# Designing a nanobody against a DUF3718 domain

The target, a DUF3718 domain-containing protein from Gammaproteobacteria: MKSFILGSLIAATAVAGVSFSQPAKAQNELALSLCTYVQGDDTMRLRKKLRDSRVRMRDVYSGIQCNGQSLLQFAMTNGSNEIGTFMVGRLSVDDLASSGDYQWAQQNGHGGSPIAAAIKERAGL

The starting nanobody: QVQLVETGGGLVQPGGSLKLSCAASGSILDFNFMGWYRQAPGKQRELVATMSSDEVTFSEDSVKGRFTISRDNAKNTVYLQMNSLKPEDTAVYYCNAVSKSGSGQKYWGQGTQVTVSS

Folding the sequences together gives this model.
């Protein structure tokens, strides 16, 4: 007579992490549109896009890069002073202080930018 | 130095179609953005459609669903397919590109006229 030991194997169901397969086009389209409006200094269209997408600048700022630059760095590179100063006004003091955008401006030949001046004033730098 | 040359403009009746081409003198894979702008008489130049290097596209609300941007990497050409044309689409259409290299050098074509009228 052979005794069988019944071990309860609890199959650990790997909960597949929910990869948010958001439509890549929708997320990238928002980033592309904001980058393109910054390039063109088109403050009105940027404001409209934020409203229509129901997002605030502070909610999307850190997640967007244009040519490997932040939106404010890209604005400084393009001389997009209206939209750049608008965006500074929509970011918190803490976000501006921690972004590194003011230091980037000093290090990349944009120390005289009106956008860099706006960052410095608002963030207390 | 990159040159951009637009072709395909012309006169078309309302509801008609045109396909614009923008041929680059170098590889379009060297750009982060390529796109189309237009300027109507007495108006400022406005974005029409743009494409990223990853082929993400964006079109302005006024042309969304009617205009489609595309590219052919082998021909170094970006296209704008314009369908259901309206008189308000009448403008000079400009190709634009932004380089991946350096500080993002911008390039503009000479423009092509699109006229939509009866």
């Amino acid at each position: 007579m052979k005794s069988f030991i019944l071990g309860s194997l609890i199959a650990a169901t790997a909960v597949a992490g929910v990869s948010f397969s958001q439509p890549a086009k929708a997320q990238n389209e928002l980033a592309l549109s904001l980058c393109t409006y910054v390039q063109g200094d088109d403050t009105m269209r940027l404001r409209k896009k934020l409203r229509d997408s129901r997002v605030r600048m502070r909610d999307v700022y850190s997640g967007i890069q244009c040519n490997g630059q932040s939106l404010l760095q890209f604005a400084m590179t393009n001389g997009s002073n209206e939209i750049g100063t608008f965006m500074v006004g929509r970011l918190s003091v803490d976000d501006l202080a921690s972004s590194g955008d003011y230091q980037w401006a000093q290090q990349n030949g944009h120390g005289g930018s009106p956008i860099a001046a706006a960052i410095k004033e608002r963030a207390g730098l | 130095q990159v040159q951009l040359v637009e072709t395909g403009g012309g006169l078309v009746q309302p509801g008609g179609s045109l396909k614009l081409s923008c041929a680059a003198s170098g590889s379009i894979l060297d750009f982060n953005f390529m796109g189309w702008y237009r300027q109507a008489p007495g108006k400022q130049r406005e974005l029409v459609a743009t494409m990223s290097s990853d082929e993400v596209t964006f079109s302005e609300d006024s042309v969304k669903g009617r205009f489609t941007i595309s590219r052919d990497n082998a021909k170094n050409t970006v296209y704008l397919q314009m369908n259901s044309l309206k008189p308000e689409d009448t403008a000079v259409y400009y190709c634009n590109a932004v380089s991946k290299s350096g500080s993002g050098q911008k390039y503009w074509g000479q423009g092509t006229q699109v006229t939509v009228s009866s």

The site was mostly helical, running from target Asn28 to Asp52 and taking in Phe74, Thr77 and Asn78, with Asn67 and Gln69 in a loop. Residues are numbered sequentially along each chain, without an antibody scheme. Every structure and binding effect we will see came from computation, and none was measured.

## 1. Val56→Leu

The Val56→Leu variant was predicted to bind the target less well than the starting nanobody. Val56, in CDR2, had packed against target Asn28, Glu29 and Leu32. Leucine is also hydrophobic but reaches farther. The variant could not be placed reliably, so we had no new contacts to explain the loss.

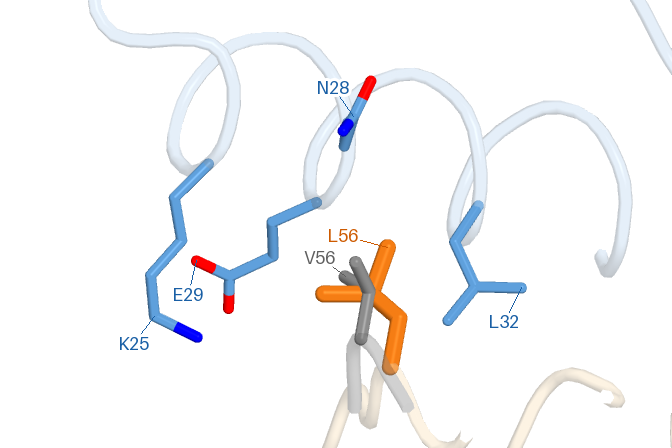
Val56→Leu beside target Asn28, Glu29 and Leu32, with the old side chain gray, the new one orange and target residues blue. Here and below, any dashes link polar atoms that lie close in one sampled model; the text follows the consensus of the predictions, so the two can differ.

## 2. Phe33→Tyr, Val56→Ile and Asn96→Leu

Consider Phe33→Tyr, Val56→Ile and Asn96→Leu together: predicted affinity fell far below that of the working design, still our starting sequence. Phe33, in CDR1, had rested on target Leu32 and Cys35, and Asn96, in CDR3, had hydrogen-bonded to target Gln39. A leucine side chain cannot make that bond, but with several changes and no dependable pose, the cause stayed open.

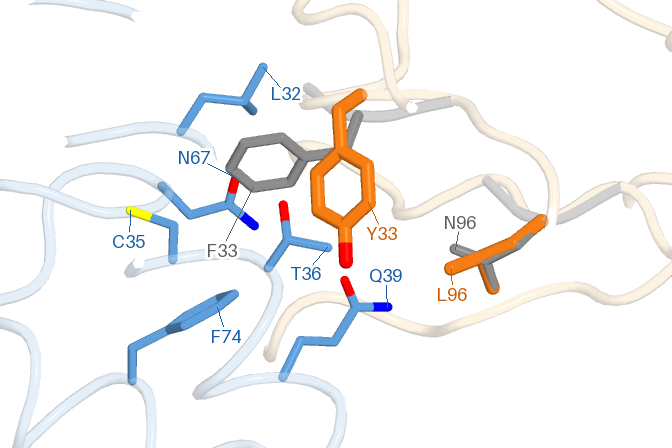
Phe33→Tyr and Asn96→Leu, laid onto the earlier pose, near target Leu32, Cys35 and Gln39.

## 3. Phe58→Arg and Asn96→Pro

With Phe58→Arg and Asn96→Pro, the modelled complex weakened greatly. The ring of Phe58, in CDR2, had covered target Glu29, Leu32, Ser33 and Tyr37. Arginine replaced it with a flexible, charged chain, while proline removed the side-chain partner for target Gln39 and constrained the backbone. Either could have hurt, and again no trustworthy pose emerged.

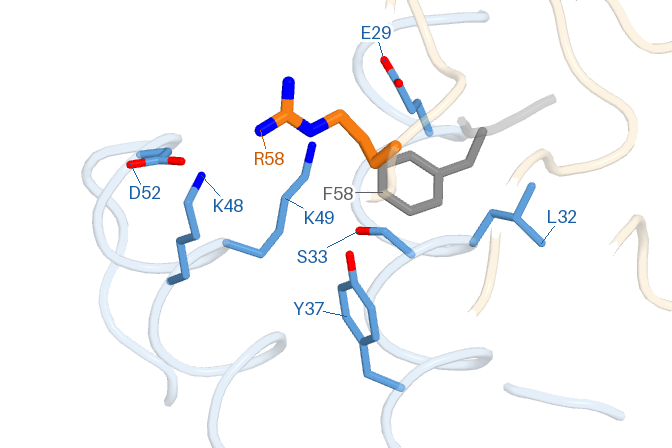
Phe58→Arg, laid onto the earlier pose, near target Glu29, Leu32, Ser33 and Tyr37.

## 4. Asn32→Gly and Lys106→His

The variant with Asn32→Gly and Lys106→His was a better predicted binder than the working design. His106, in CDR3, did what lysine had done, packing on target Gln39 and hydrogen-bonding to Asn78. Gly32, in CDR1, gave up a hydrogen bond to target Asn67 and now only grazed it, but neighboring Phe33 gained packing against target Asn67 and Phe74. Perhaps glycine let the loop settle differently. We carried both changes forward.

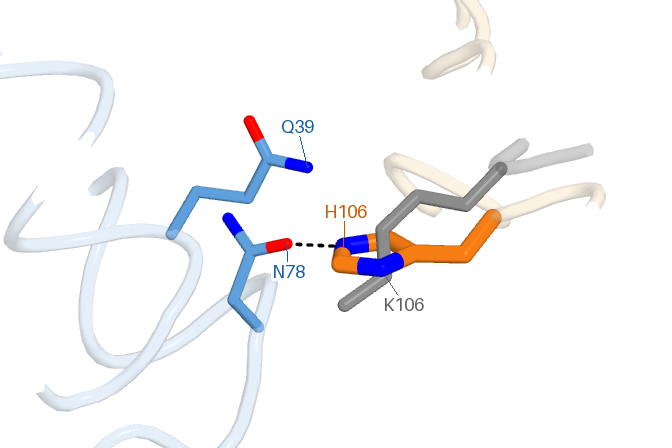
Lys106→His beside target Gln39 and Asn78.

## 5. His106→Lys

Now take the reversal, His106→Lys, which raised predicted affinity again. The returning lysine packed on target Gln39 without bonding to Asn78, and binder Asn96 lost its bond to Gln39, so the contacts did not explain the gain. This became the working design. It differed from the start only by Gly32, which could therefore take the credit for the progress so far.

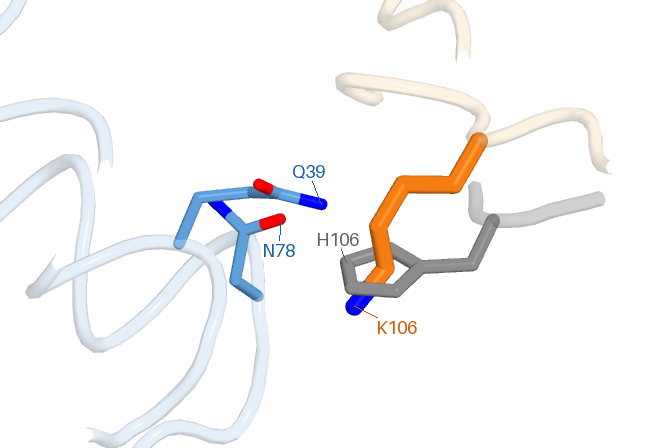
His106→Lys beside target Gln39 and Asn78.

## 6. Val56→Leu

Owing to Val56→Leu, now on the Gly32 background, the computed complex weakened. Leucine packed against target Asn28 and Leu32, just as valine had. Its extra length bought no new partner, and I would infer that the compact valine fitted this helical surface better.

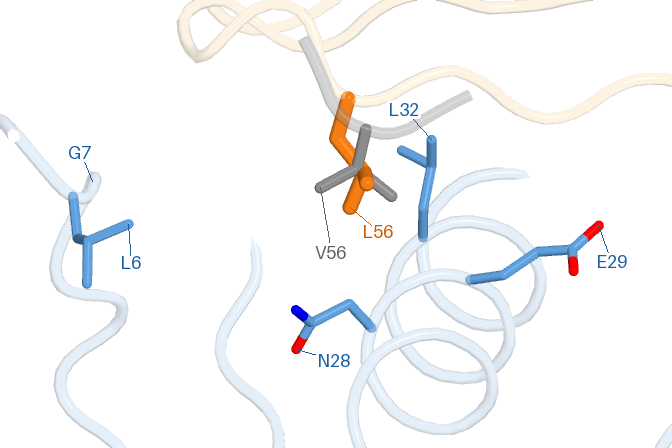
Val56→Leu near target Asn28, Glu29 and Leu32.

## 7. Ser52→Asn and Phe58→Asp

Against this target, the variant with Ser52→Asn and Phe58→Asp was expected to be a far worse binder. Ser52, in CDR2, had only brushed target Leu32, whereas Phe58 had covered a broad patch. No reliable pose was found, but I would suspect the aspartate, a short, charged group replacing a ring that had lain against target Leu32 and Glu29.

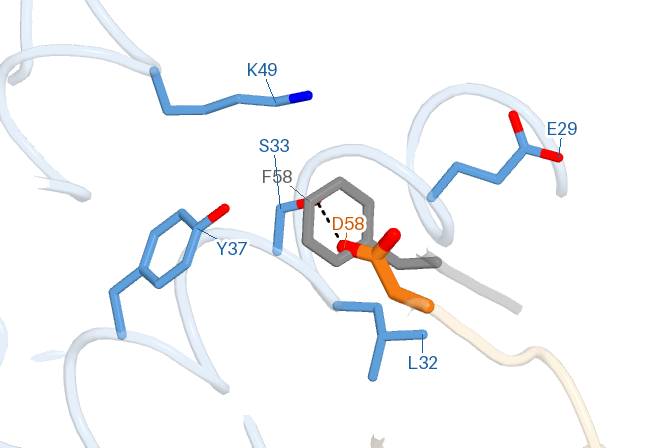
Phe58→Asp near target Glu29, Leu32, Ser33 and Tyr37.

## 8. Phe58→Leu

Consider Phe58→Leu on its own: predicted affinity dropped steeply. Leucine still touched target Leu32, Ser33 and Tyr37 and added Thr36, but it lost Glu29. Binder Glu60 also lost its hydrogen bond and packing with target Tyr37. Gains in CDR3, with Asn96 bonding to target Gln39 and Val98 touching Phe74, did not compensate. Hydrophobicity alone was apparently not enough, and the broad, flat ring seemed to matter.

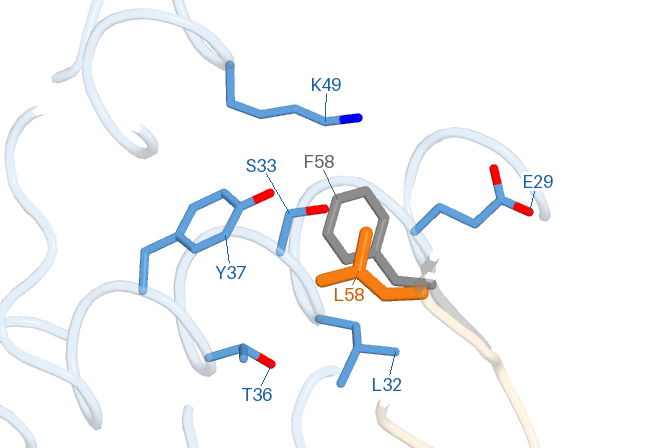
Phe58→Leu among target Glu29, Leu32, Ser33, Thr36 and Tyr37.

## 9. Gly32→Phe, Val56→Leu and Ser99→Arg

Under Gly32→Phe, Val56→Leu and Ser99→Arg, the modelled complex weakened. Phe32 packed on target Cys35, Cys66 and Asn67, but its neighbor Phe33 left Cys66 and Phe74 while picking up Gln39, as though the rings competed for space. Leu56 added target Glu29. In CDR3, Arg99 kept serine's backbone bond to target Asn67, which needs no particular side chain. The leucine, already unfavorable alone, may have accounted for the loss.

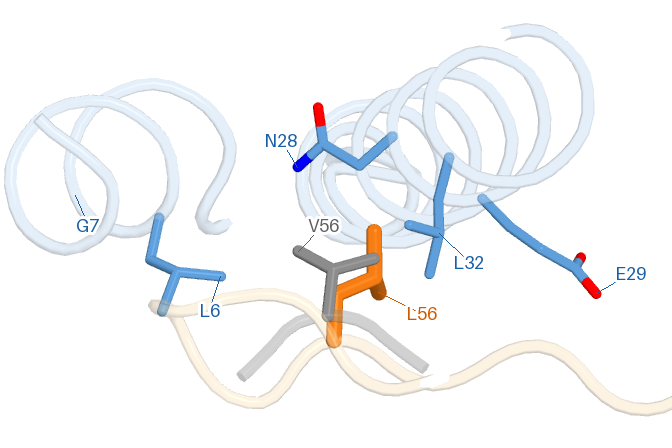
Val56→Leu near target Asn28, Glu29 and Leu32.

## 10. Phe58→Asp and Gly102→Pro

The variant with Phe58→Asp and Gly102→Pro was a far poorer binder in the prediction. Asp58 hydrogen-bonded to target Ser33 and formed a salt bridge with Lys49, while Pro102, in CDR3, gained a backbone bond to target Gln69. But the ring's packing vanished, binder Glu60 let go of target Tyr37, and binder Lys64 lost its salt bridge to Glu29. The new polar contacts seemed a poor trade.

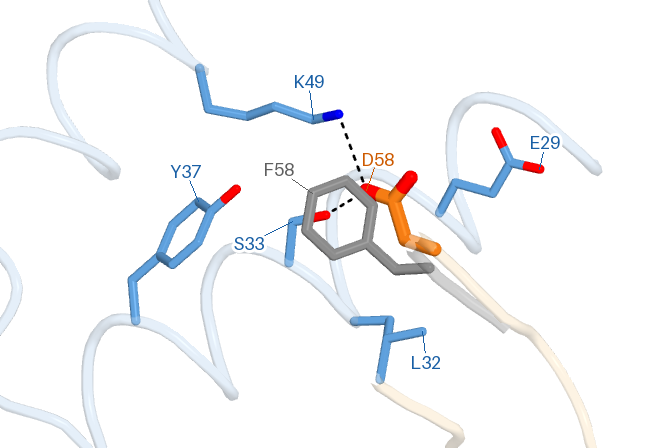
Phe58→Asp near target Glu29, Ser33, Tyr37 and Lys49.

## 11. Phe58→Tyr and Lys100→Tyr

Next, consider Phe58→Tyr with Lys100→Tyr: computed affinity was lowered. Tyr58 kept most of the ring's packing and hydrogen-bonded to target Tyr37, but lost Glu29. Tyr100, in CDR3, packed on target Asn67, which lysine had hardly reached. The loss was milder than in the other variants at position 58, consistent with a preference for a ring, though we could not separate the two changes.

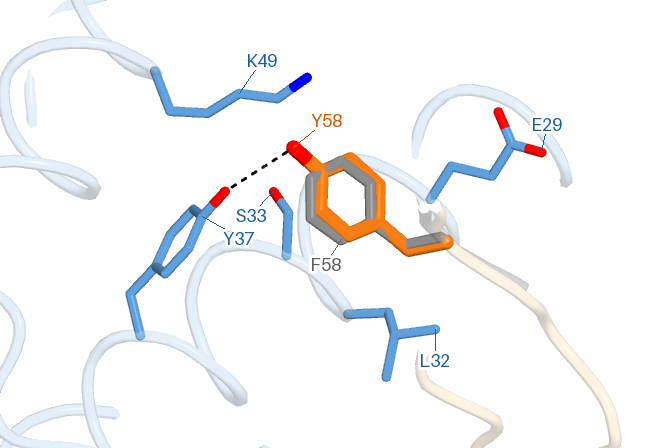
Phe58→Tyr among target Glu29, Leu32, Ser33 and Tyr37.

## 12. Phe33→Leu, Ser52→Asn and Gly102→Pro

Through Phe33→Leu, Ser52→Asn and Gly102→Pro, the predicted complex strengthened. The smaller Leu33 kept target Phe74 but gave up Cys35, Cys66 and Asn67. Asn52, like serine, scarcely touched target Leu32. Pro102 again made the backbone bond to target Gln69, and may have stiffened CDR3. Elsewhere, binder Asn96 regained target Gln39, and binder Glu46 lost its salt bridge to Arg45.

No single change could claim the gain, and all three entered the working design. Asn52 and Pro102 had each appeared in a losing variant alongside Asp58, which pointed further to the aspartate as the trouble.

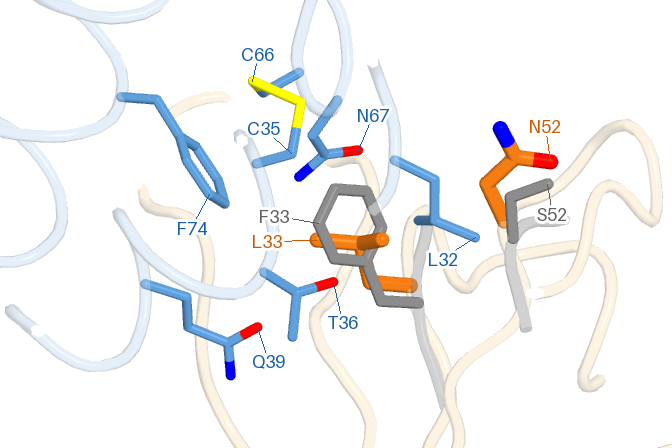
Phe33→Leu and Ser52→Asn near target Leu32, Cys35, Cys66, Asn67 and Phe74.

## 13. Val56→Leu and Ser99→Arg

The variant with Val56→Leu and Ser99→Arg was predicted to bind far worse than the working design. Both positions kept their contacts, Leu56 with target Asn28 and Leu32, and Arg99 with target Asn67 through the backbone. Binder Glu60 even gained a salt bridge to target Arg45, and binder Ser101 a bond to the Asn67 backbone. The contacts did not explain so large a drop.

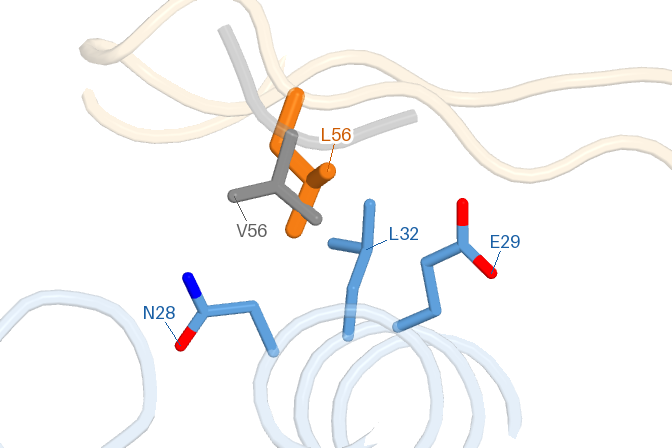
Val56→Leu beside target Asn28, Glu29 and Leu32.

## 14. Asn96→His and Val98→Ile

Consider Asn96→His with Val98→Ile, both in CDR3: expected affinity rose. Histidine preserved the hydrogen bond to target Gln39, and isoleucine packed on that residue as valine had. The nanobody's own framework Tyr37 now bonded to Gln39 too, and its Lys106 packed on target Asn78, although Leu33 lost target Phe74. The slightly larger pair may have enclosed the glutamine more snugly while still satisfying its amide. Both changes were kept.

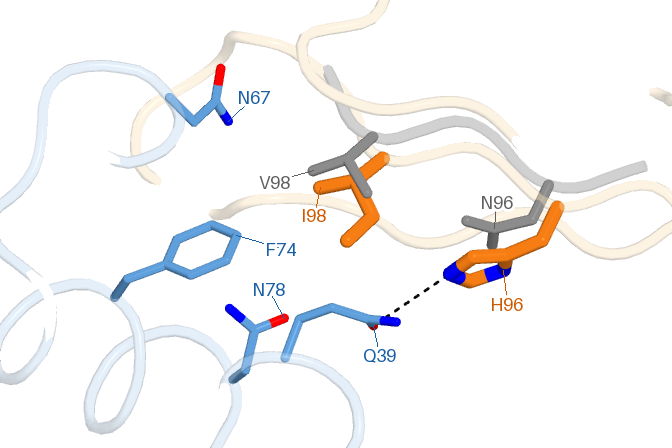
Asn96→His and Val98→Ile near target Gln39, Phe74 and Asn78.

## 15. Gly32→Leu and His96→Asn

With Gly32→Leu and His96→Asn, the modelled complex weakened sharply. Leu32 of the binder gained packing on target Asn67 and Phe74, but Asn96 held no stable contact. Hydrogen bonds also disappeared between binder Tyr37 and target Gln39, binder Thr50 and target Thr36, and binder Ser99 and target Asn67, though Lys100 picked up a backbone bond there. Bulk in CDR1, the missing histidine, or both may have disturbed this network.

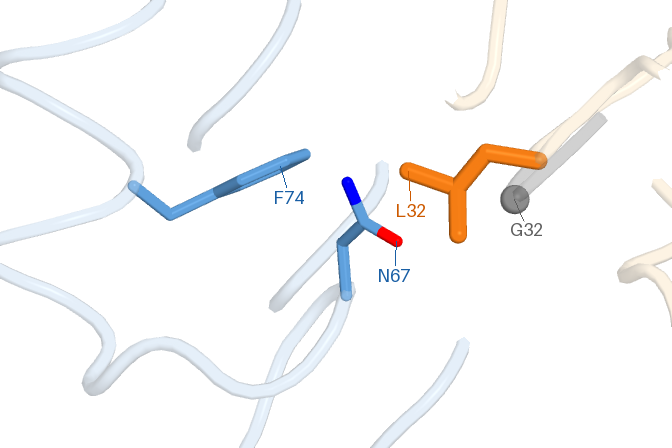
Gly32→Leu beside target Asn67 and Phe74.

## What this target asked of a binder

The best design was variant 14, carrying Asn32→Gly, Phe33→Leu, Ser52→Asn, Asn96→His, Val98→Ile and Gly102→Pro. It was predicted to bind far better than the start, with a confidently modelled interface.

Its sequence: QVQLVETGGGLVQPGGSLKLSCAASGSILDFGLMGWYRQAPGKQRELVATMNSDEVTFSEDSVKGRFTISRDNAKNTVYLQMNSLKPEDTAVYYCHAISKSPSGQKYWGQGTQVTVSS

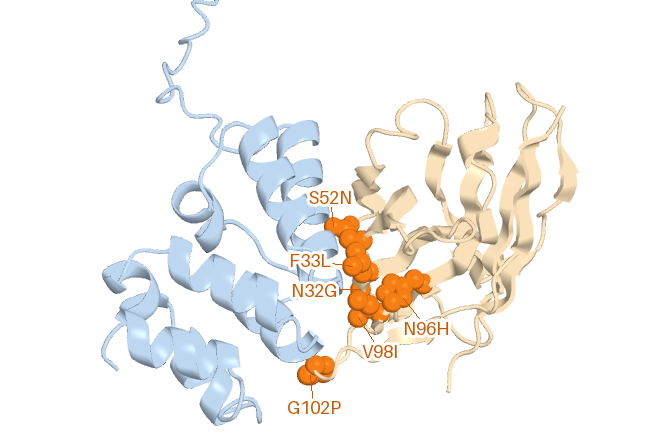
The final complex, with the target pale blue, the binder pale orange and the side chains that differ from the start as orange spheres.

The predictions favored phenylalanine at binder position 58, lying across target Glu29, Leu32, Ser33 and Tyr37, with a compact valine at 56 against Asn28 and Leu32. Around them, binder Leu47 and Thr50 met target Thr36, Glu60 bonded to target Tyr37, and Asp61 and Lys64 paired with target Lys48 and Glu29. These supporting positions were never varied.

At target Gln39, the predictions favored hydrogen-bonding partners backed by packing, supplied by binder His96, Tyr37 and Ile98. They also preferred lysine to histidine at binder position 106, beside target Asn78, and glycine at 32, near target Asn67, which binder Ser99 held through a backbone bond.

They argued against replacing Phe58, lengthening Val56 and, less directly, putting bulk at 32 or arginine at 99. Extra contacts often accompanied weaker predicted binding, so the designs to favor were those that preserved the fit of the existing ones.